# Nanobody variants against a mycobacterial monooxygenase-domain protein

The target is an antibiotic biosynthesis monooxygenase domain-containing protein from Mycobacterium, and the sequence used may represent one domain of it.

Target sequence: MTVIVLLELKFKPDEVGAGRELMGRTLETTRAFEGNLRTDVWVDEDDEAHWIIYEEWESVEHDEAYRAFRAGEGKVTQLPPLLAAPPVKTRYTTTDV

The binder is a nanobody (VHH), with residues numbered sequentially rather than by an antibody scheme.

Starting design: EVQLLESGGGLVQPGGSLRLSCAASGFTFSSYIMSWVRQAPGKGPEWVSGIDPIEGSKYYADSVQGRFTISRDNSKNTLYLQMNSLRAEDTAVYYCARHRKRGTLNPTNLSAYDSRGQGTLVTVSS

In silico complex, binder last:
């Protein structure tokens, strides 16, 4: 079953440019990762440092495999210094309404 | 009942060091993002540092980067903040805060945290 993941990021004000460059490279791997159906970046129109990374995954297992990759060999060690807060990840399923 | 109890504050000279501790109880500590937030006299809250669950990534405000180190011991349900090279501007009440599992990261939105302790005072003065 397809799952939706929202990853909320808040960059330090002076690091938004570095964040764009890093995430441009980082999300190439994400979009190529097995089971990623879509990855988009939403930027808060009132705060350019506040982003939502919208991800669609084929299944919970694909999402969890990707998170395991990022916890290990795929860890993006350059990202934490750019952030003003820890990222928040929330997972959703879809429903018919 | 969720409880967070900070300790280790005190008076220290500029350039000195302190280690803060936060004893957590009443919840699964290892599953929560935890942060240190400080409030200087007459100022609003300032996020200082955060750490992912299960000894994950560590995050620091620019004002403390390179001087402070956050850590956690999930077996003891304890969060730590090692503060080195302290400056007068680090004077504040330091709070241990538990992040809401869902919500906003906006630092001005009180809903970013669902619990915090009573705080421990750090005074950096000659």
């Amino acid at each position: 079953m397809t799952v939706i993941v929202l990853l909320e990021l808040k960059f330090k004000p002076d690091e938004v440019g570095a964040g764009r460059e890093l995430m441009g490279r980082t999300l190439e791997t994400t979009r190529a990762f097995e089971g990623n159906l879509r990855t988009d970046v939403w930027v808060d129109e009132d705060d350019e440092a506040h982003w939502i990374i919208y991800e669609e995954w084929e299944s919970v297992e694909h999402d969890e495999a990707y998170r395991a990759f990022r916890a290990g060999e795929g860890k993006v060690t350059q990202l934490p210094p750019l952030l003003a807060a820890p990222p928040v990840k929330t997972r959703y399923t879809t429903t018919d309404v | 009942e969720v409880q967070l109890l900070e300790s280790g504050g005190g008076l220290v000279q500029p350039g000195g060091s302190l280690r803060l501790s936060c004893a957590a109880s009443g919840f699964t500590f290892s599953s929560y993002i935890m942060s240190w937030v400080r409030q200087a006299p007459g100022k609003g809250p300032e996020w200082v540092s955060g750490i992912d669950p299960i000894e994950g990534s560590k995050y620091y405000a620019d004002s403390v980067q390179g001087r402070f180190t956050i850590s956690r011991d999930n077996s003891k349900n304890t969060l730590y903040l090692q503060m080195n090279s302290l400056r007068a501007e680090d004077t504040a009440v330091y709070y241990c805060a538990r992040h809401r599992k869902r919500g906003t990261l906006n630092p001005t939105n009180l809903s970013a945290y669902d619990s915090r302790g009573q705080g421990t005072l750090v005074t950096v003065s000659s």

The site includes the target's helical Pro80, a largely nonpolar loop from Leu83 to Pro87, strand residues such as Glu8 and Thr90, and Lys12 in another loop. At the start, binder Tyr59 lies across target Pro80, Leu83, Pro86 and Pro87, while binder Ile33, Trp47 and His99 also meet Pro86. Binder Tyr60 makes a backbone hydrogen bond to target Lys12, and Asp62 forms a salt bridge with it. In CDR3, Arg102 and Leu105 reach target Thr90 and Glu8, respectively.

All structures and binding outcomes here are a model's predictions, not measurements. Each step tests one binder mutation against the incumbent, the best design so far.

## 1. p.Lys58Gly

The CDR2 mutation p.Lys58Gly gives a predicted gain and is carried forward. Both lysine and glycine only graze target Pro80, so the differences lie elsewhere. Binder Glu55 gains packing against target Ala71 and a backbone hydrogen bond to Lys75, while binder Trp47 and His99 lose their packing on target Pro86. Glycine's backbone freedom may let CDR2 settle differently.

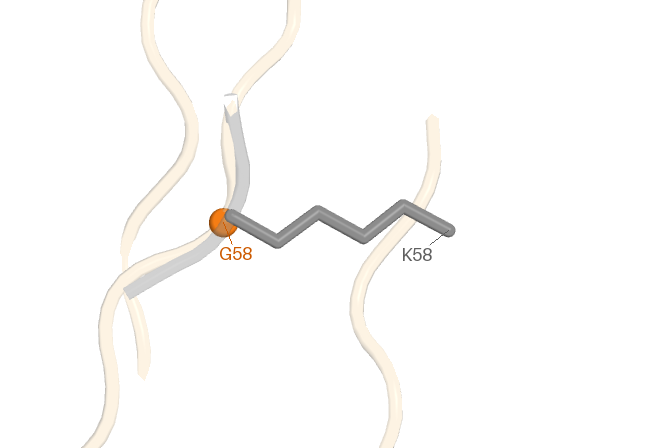
Close-up of p.Lys58Gly, with the old side chain gray and the new residue orange; target residues, blue in close-ups, are too distant to appear here. Here and below, any dashes link polar atoms that lie close in one sampled model; a bond that most other predictions lack is treated as absent in the text.

## 2. p.Thr108Asn

With p.Thr108Asn in CDR3, predicted affinity rises, and the variant becomes the incumbent. Neither polar side chain makes a lasting target contact. Binder Trp47 regains its packing on target Pro86, which suggests an indirect effect, though the contacts do not show how it arises.

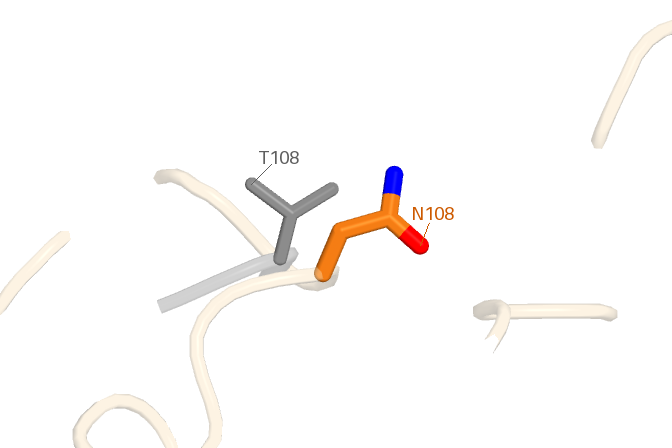
Close-up of p.Thr108Asn, with no target residue near enough to draw.

## 3. p.Ser57Leu

In CDR2, p.Ser57Leu leaves the prediction about level, and serine stays. Serine brushes target Lys75 and Pro80, whereas the longer leucine packs against both. The added contact brings no evident benefit.

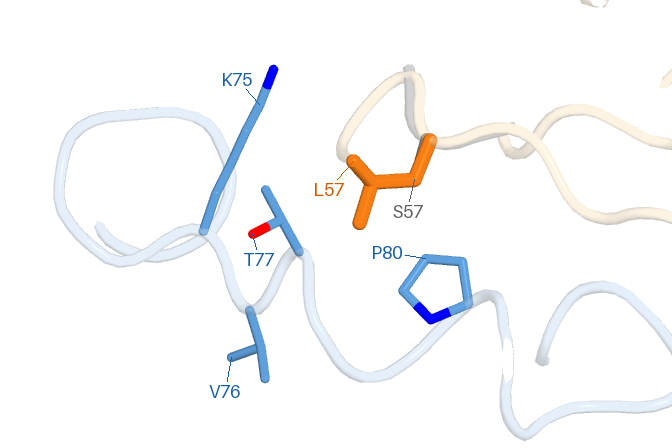
The p.Ser57Leu mutation beside target Lys75, Val76, Thr77 and Pro80.

## 4. p.His99Met

The CDR3 mutation p.His99Met produces a large predicted loss and is dropped. Histidine has no persistent target contact in this incumbent, and methionine only skims target Pro86. These contacts do not explain the loss; histidine's polar groups may help organize the base of CDR3.

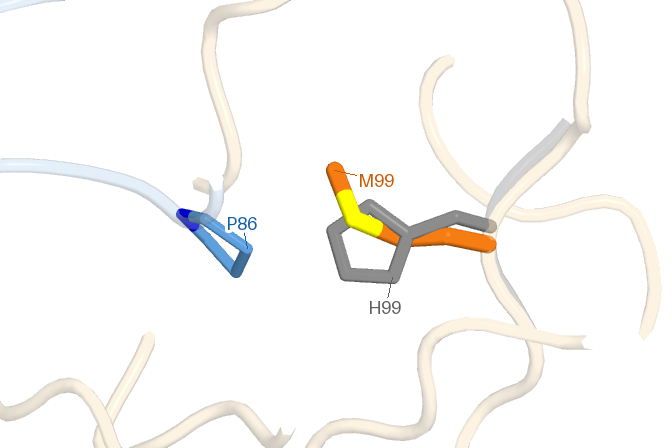
The p.His99Met mutation beside target Pro86.

## 5. p.Tyr59Pro

The CDR2 variant p.Tyr59Pro comes out far behind in the prediction. Tyrosine spans target Pro80, Leu83, Ala85, Pro86 and Pro87, and proline keeps all but Pro87. Binder Glu55 also loses its packing on target Arg70 and Ala71, as does binder Leu105 on target Leu9. Proline probably both restricts the backbone and removes a broad aromatic face suited to the target's proline rings.

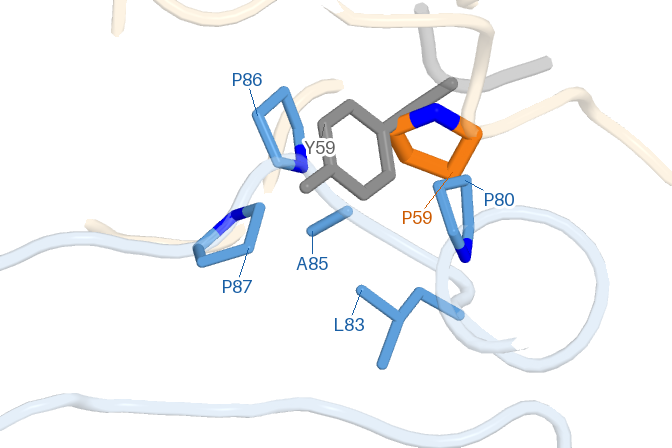
The p.Tyr59Pro mutation with target Pro80, Leu83, Ala85, Pro86 and Pro87.

## 6. p.Pro107Leu

A predicted gain follows p.Pro107Leu in CDR3, and the mutation is kept. Leucine rests on target Ala85, as proline does. Binder Leu105 now also reaches Ala85 while leaving target Val88, and binder Trp47 loses its packing on target Pro86. A less constrained, still nonpolar residue may help CDR3 fit around the alanine's methyl group.

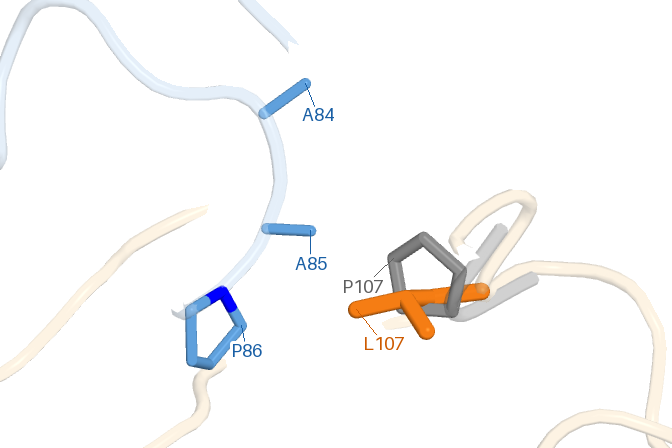
The p.Pro107Leu mutation beside target Ala84, Ala85 and Pro86.

## 7. p.His99Gln

Predicted affinity is essentially unchanged by p.His99Gln, so the incumbent stands. Histidine by now packs against target Pro86, while glutamine makes only glancing contact with Pro86 and Val88. Close packing here therefore seems dispensable. Since glutamine is tolerated and methionine is not, hydrogen-bonding ability may matter more, although the two are tested on different incumbents.

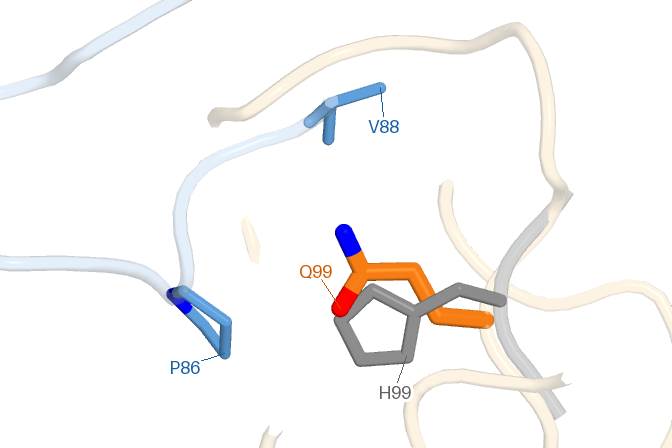
The p.His99Gln mutation with target Pro86 and Val88.

## 8. p.Gly50Gln

Predicted affinity falls sharply with p.Gly50Gln in CDR2. Glycine scarcely reaches target Pro86; glutamine presses against it, and the binder shifts. Binder Trp47 and Leu107 gain packing on target Pro86, and binder Leu105 on target Val88. However, binder Ile33, Trp47 and Tyr59 lose their packing on target Pro86, Ala84 and Leu83, respectively. The new side chain seems to occupy space that the target loop needs.

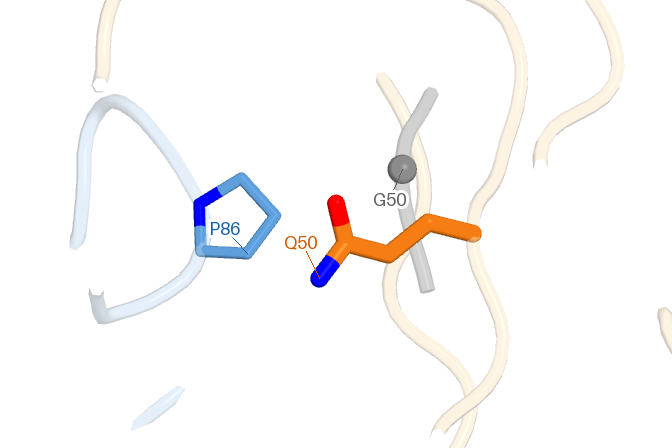
The p.Gly50Gln mutation beside target Pro86.

## 9. p.Gly50Leu

The p.Gly50Leu variant finishes far behind the incumbent in the prediction. It cannot be placed reliably on the target, so there are no new contacts to compare with glycine's light touch on target Pro86. With both a polar and a nonpolar replacement faring badly, bulk is the likely problem.

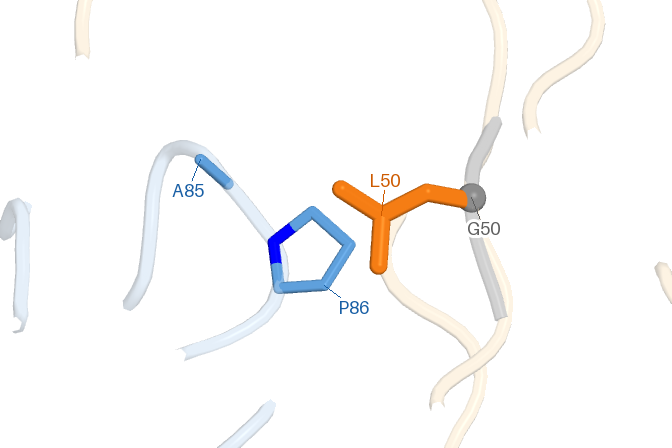
The p.Gly50Leu variant laid onto the incumbent's pose, with target Ala85 and Pro86.

## 10. p.Ile54Glu

The CDR2 variant p.Ile54Glu comes out ahead in the prediction and becomes the incumbent. Isoleucine grazes target Arg67 and Ala71, whereas glutamate holds no regular contact. Binder Glu55 loses its packing on target Ala71, and binder Asp62 comes near the similarly charged target Asp14. None of this explains the gain, though a charged side chain may suit a largely exposed position better than a hydrophobic one.

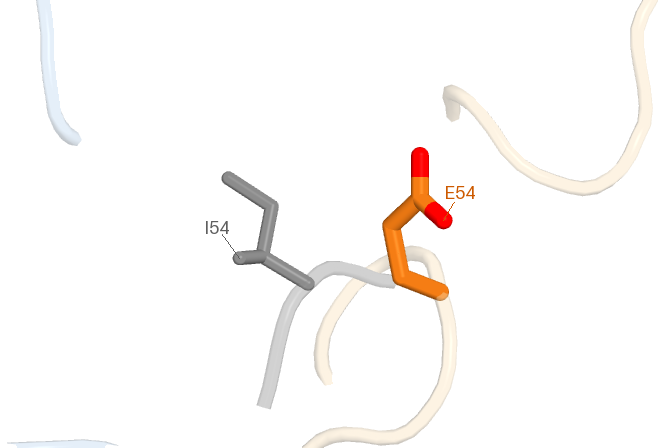
Close-up of p.Ile54Glu, with the old binder laid onto the new pose and no target residue near enough to draw.

## 11. p.Leu105Lys

In CDR3, p.Leu105Lys brings a large predicted loss. Leucine nestles against target Glu8, Leu9, Lys10 and Ala85, linking strand and loop, and lysine maintains none of these contacts. Binder Glu55 regains target Ala71 and binder Asp62 moves away from target Asp14, but neither change compensates. Despite the nearby Glu8, no salt bridge forms, perhaps because a positive charge sits poorly beside target Lys10.

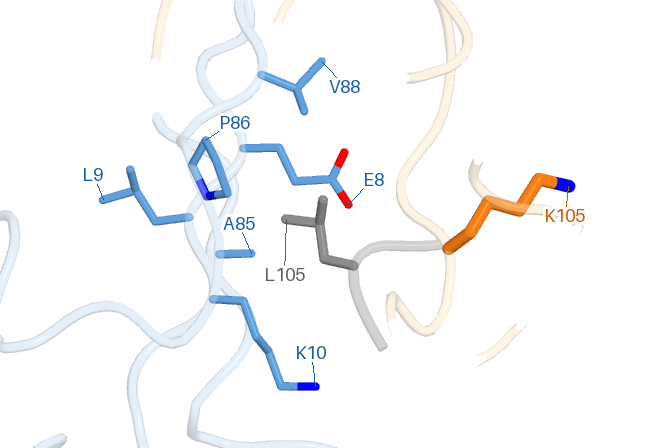
The p.Leu105Lys mutation with target Glu8, Leu9, Lys10, Ala85, Pro86 and Val88.

## 12. p.Ser31Asp

The CDR1 mutation p.Ser31Asp is about neutral in the prediction and is not kept. Neither residue engages the target consistently, so the added negative charge appears to have little to act on.

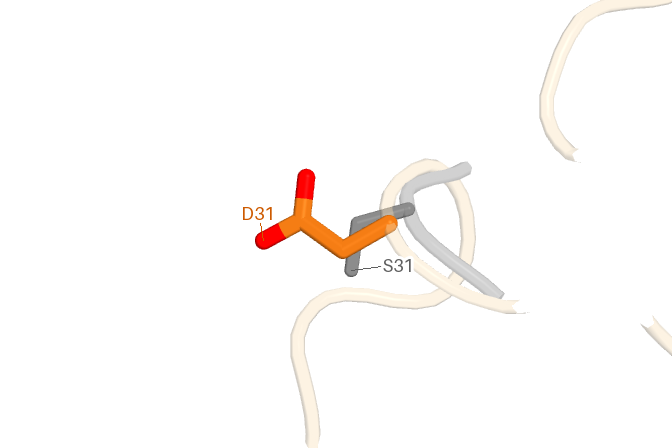
Close-up of p.Ser31Asp, with no target residue within drawing distance.

## 13. p.Leu105Trp

With p.Leu105Trp, predicted affinity falls steeply. Tryptophan retains leucine's packing on target Glu8, Lys10 and Ala85, adds His50 and Val88, and hydrogen-bonds to Glu8 and His50, but loses Leu9. The richer contacts do not account for the result. The rigid indole may be too large to sit comfortably where leucine fits.

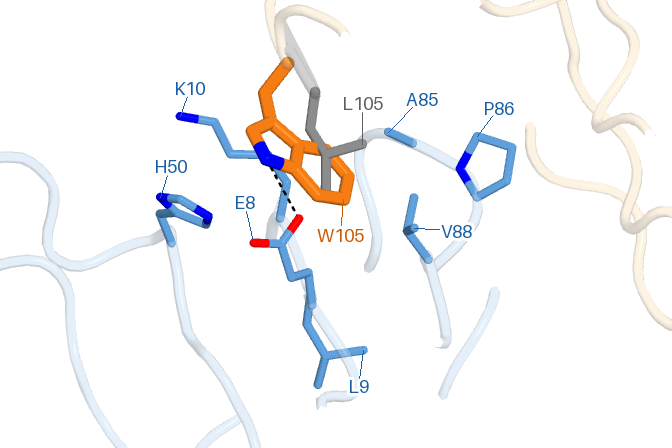
The p.Leu105Trp mutation among target residues including Glu8, Leu9, Lys10, His50, Ala85 and Val88.

## 14. p.Leu105Gly

The p.Leu105Gly mutation gives a predicted loss, milder than those with lysine or tryptophan. Leucine's packing on the strand and on target Ala85 gives way to a backbone hydrogen bond with target Lys10. Binder Thr104 gains a hydrogen bond to target Glu8, and binder Asp62 leaves the vicinity of target Asp14. These polar changes may partly offset the missing side chain.

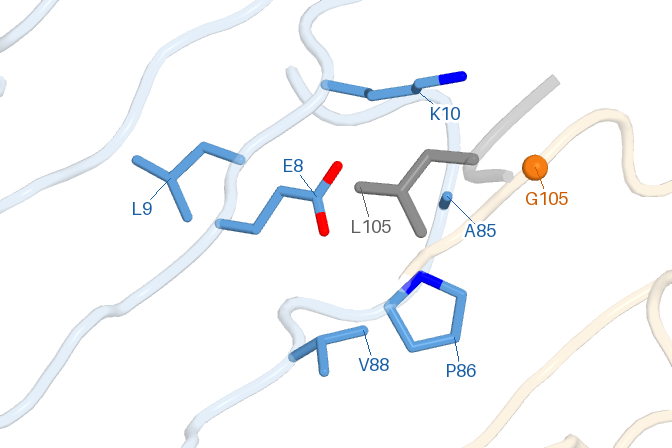
The p.Leu105Gly mutation with target Glu8, Leu9, Lys10, Ala85, Pro86 and Val88.

## 15. p.Gly58Ile

The p.Gly58Ile variant comes out behind in the prediction. Either residue only brushes target Pro80. Elsewhere, binder Glu55 gains a backbone hydrogen bond to target Lys75, binder Gln65 hydrogen-bonds to target Lys12, binder Ser57 packs against target Pro80, and binder Asp62 moves clear of target Asp14. Against that, binder His99 and Leu105 lose their packing on target Pro86 and Leu9, respectively. Glycine outranks both lysine and isoleucine here, which points toward a backbone preference.

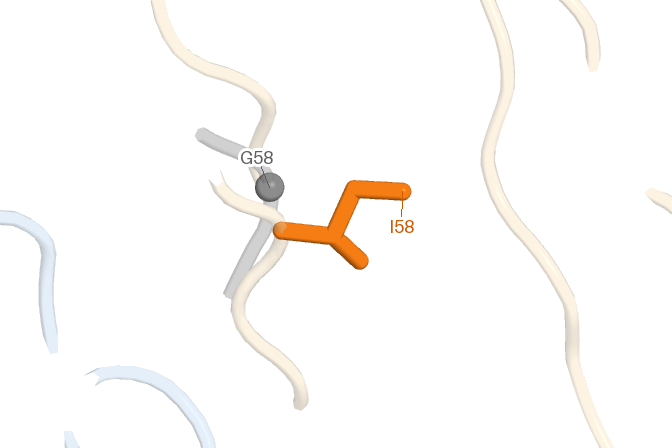
Close-up of p.Gly58Ile, with no target residue close enough to show.

## 16. p.Ser57Tyr

Predicted affinity falls with p.Ser57Tyr. Tyrosine packs against target Lys75 and Pro80, which serine only skims. Leucine makes the same contacts without benefit, so this packing seems to be worth little, and the larger ring may add a steric or desolvation cost.

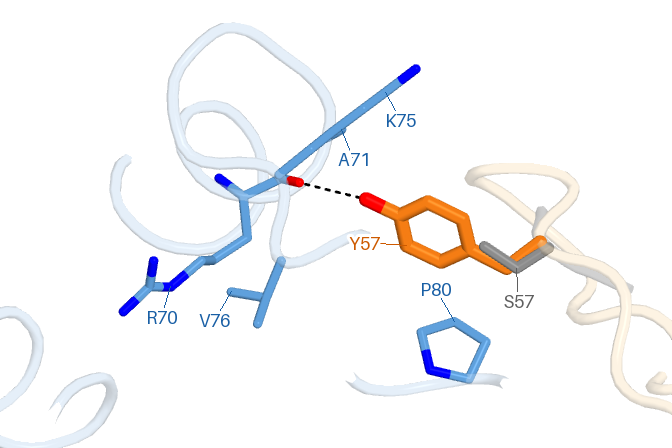
The p.Ser57Tyr mutation with target Arg70, Ala71, Lys75, Val76 and Pro80.

## 17. p.Tyr59Arg

A large predicted loss follows p.Tyr59Arg, leaving the incumbent in place. Tyrosine covers target Pro80, Leu83 and Ala85 through Pro87, while the arginine variant yields no dependable binding arrangement. A flexible, charged side chain is probably a poor substitute for an aromatic ring on this nonpolar patch.

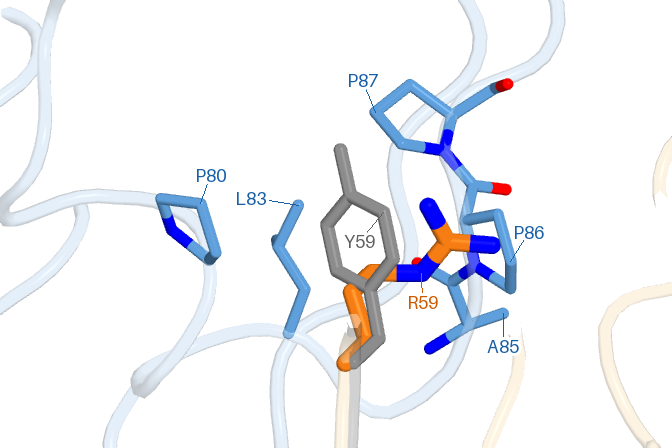
The p.Tyr59Arg variant laid onto the incumbent's pose, with target Pro80, Leu83, Ala85, Pro86 and Pro87.

## The final design and what the predictions favor

The best design overall is the incumbent from step 10, p.Ile54Glu/p.Lys58Gly/p.Pro107Leu/p.Thr108Asn. It comes out far ahead of the start in the prediction, with a confidently modelled interface.

Final design: EVQLLESGGGLVQPGGSLRLSCAASGFTFSSYIMSWVRQAPGKGPEWVSGIDPEEGSGYYADSVQGRFTISRDNSKNTLYLQMNSLRAEDTAVYYCARHRKRGTLNLNNLSAYDSRGQGTLVTVSS

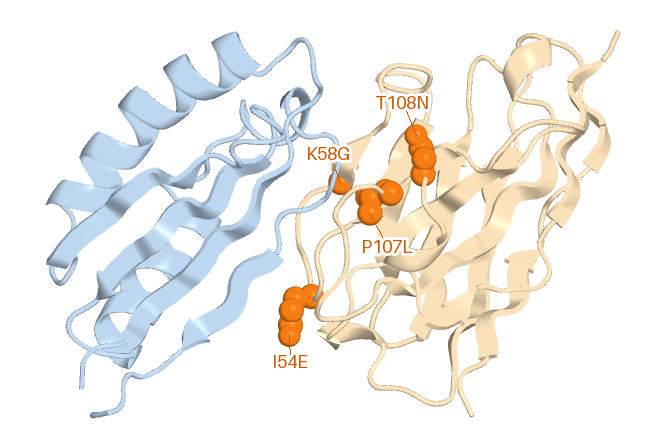
The whole final complex, with the target pale blue, the binder pale orange and the side chains that differ from the start as orange spheres.

The predictions favor close nonpolar packing around the target's Pro80 to Pro87 stretch. That means aromatic Tyr59 across the prolines, Gly50 to leave room for target Pro86, and medium-sized, aliphatic Leu105 between target Ala85 and the Glu8 to Lys10 strand. Binder Leu107 adds cover on Ala85. Binder Ile33 and Trp47 also pack against the loop, Tyr60 and Asp62 hold target Lys12, and Arg102 hydrogen-bonds to target Tyr92, although no mutation tests those positions.

Around this core, the predictions favor glycine at binder position 58, glutamate at 54 and asparagine at 108, all with little or no direct contact. They accept histidine or glutamine at 99, and serine suffices at 57. They disfavor bulk at 50, proline or arginine at 59, methionine at 99, tyrosine at 57, and a lysine, tryptophan or glycine at 105, even where such a change adds contacts.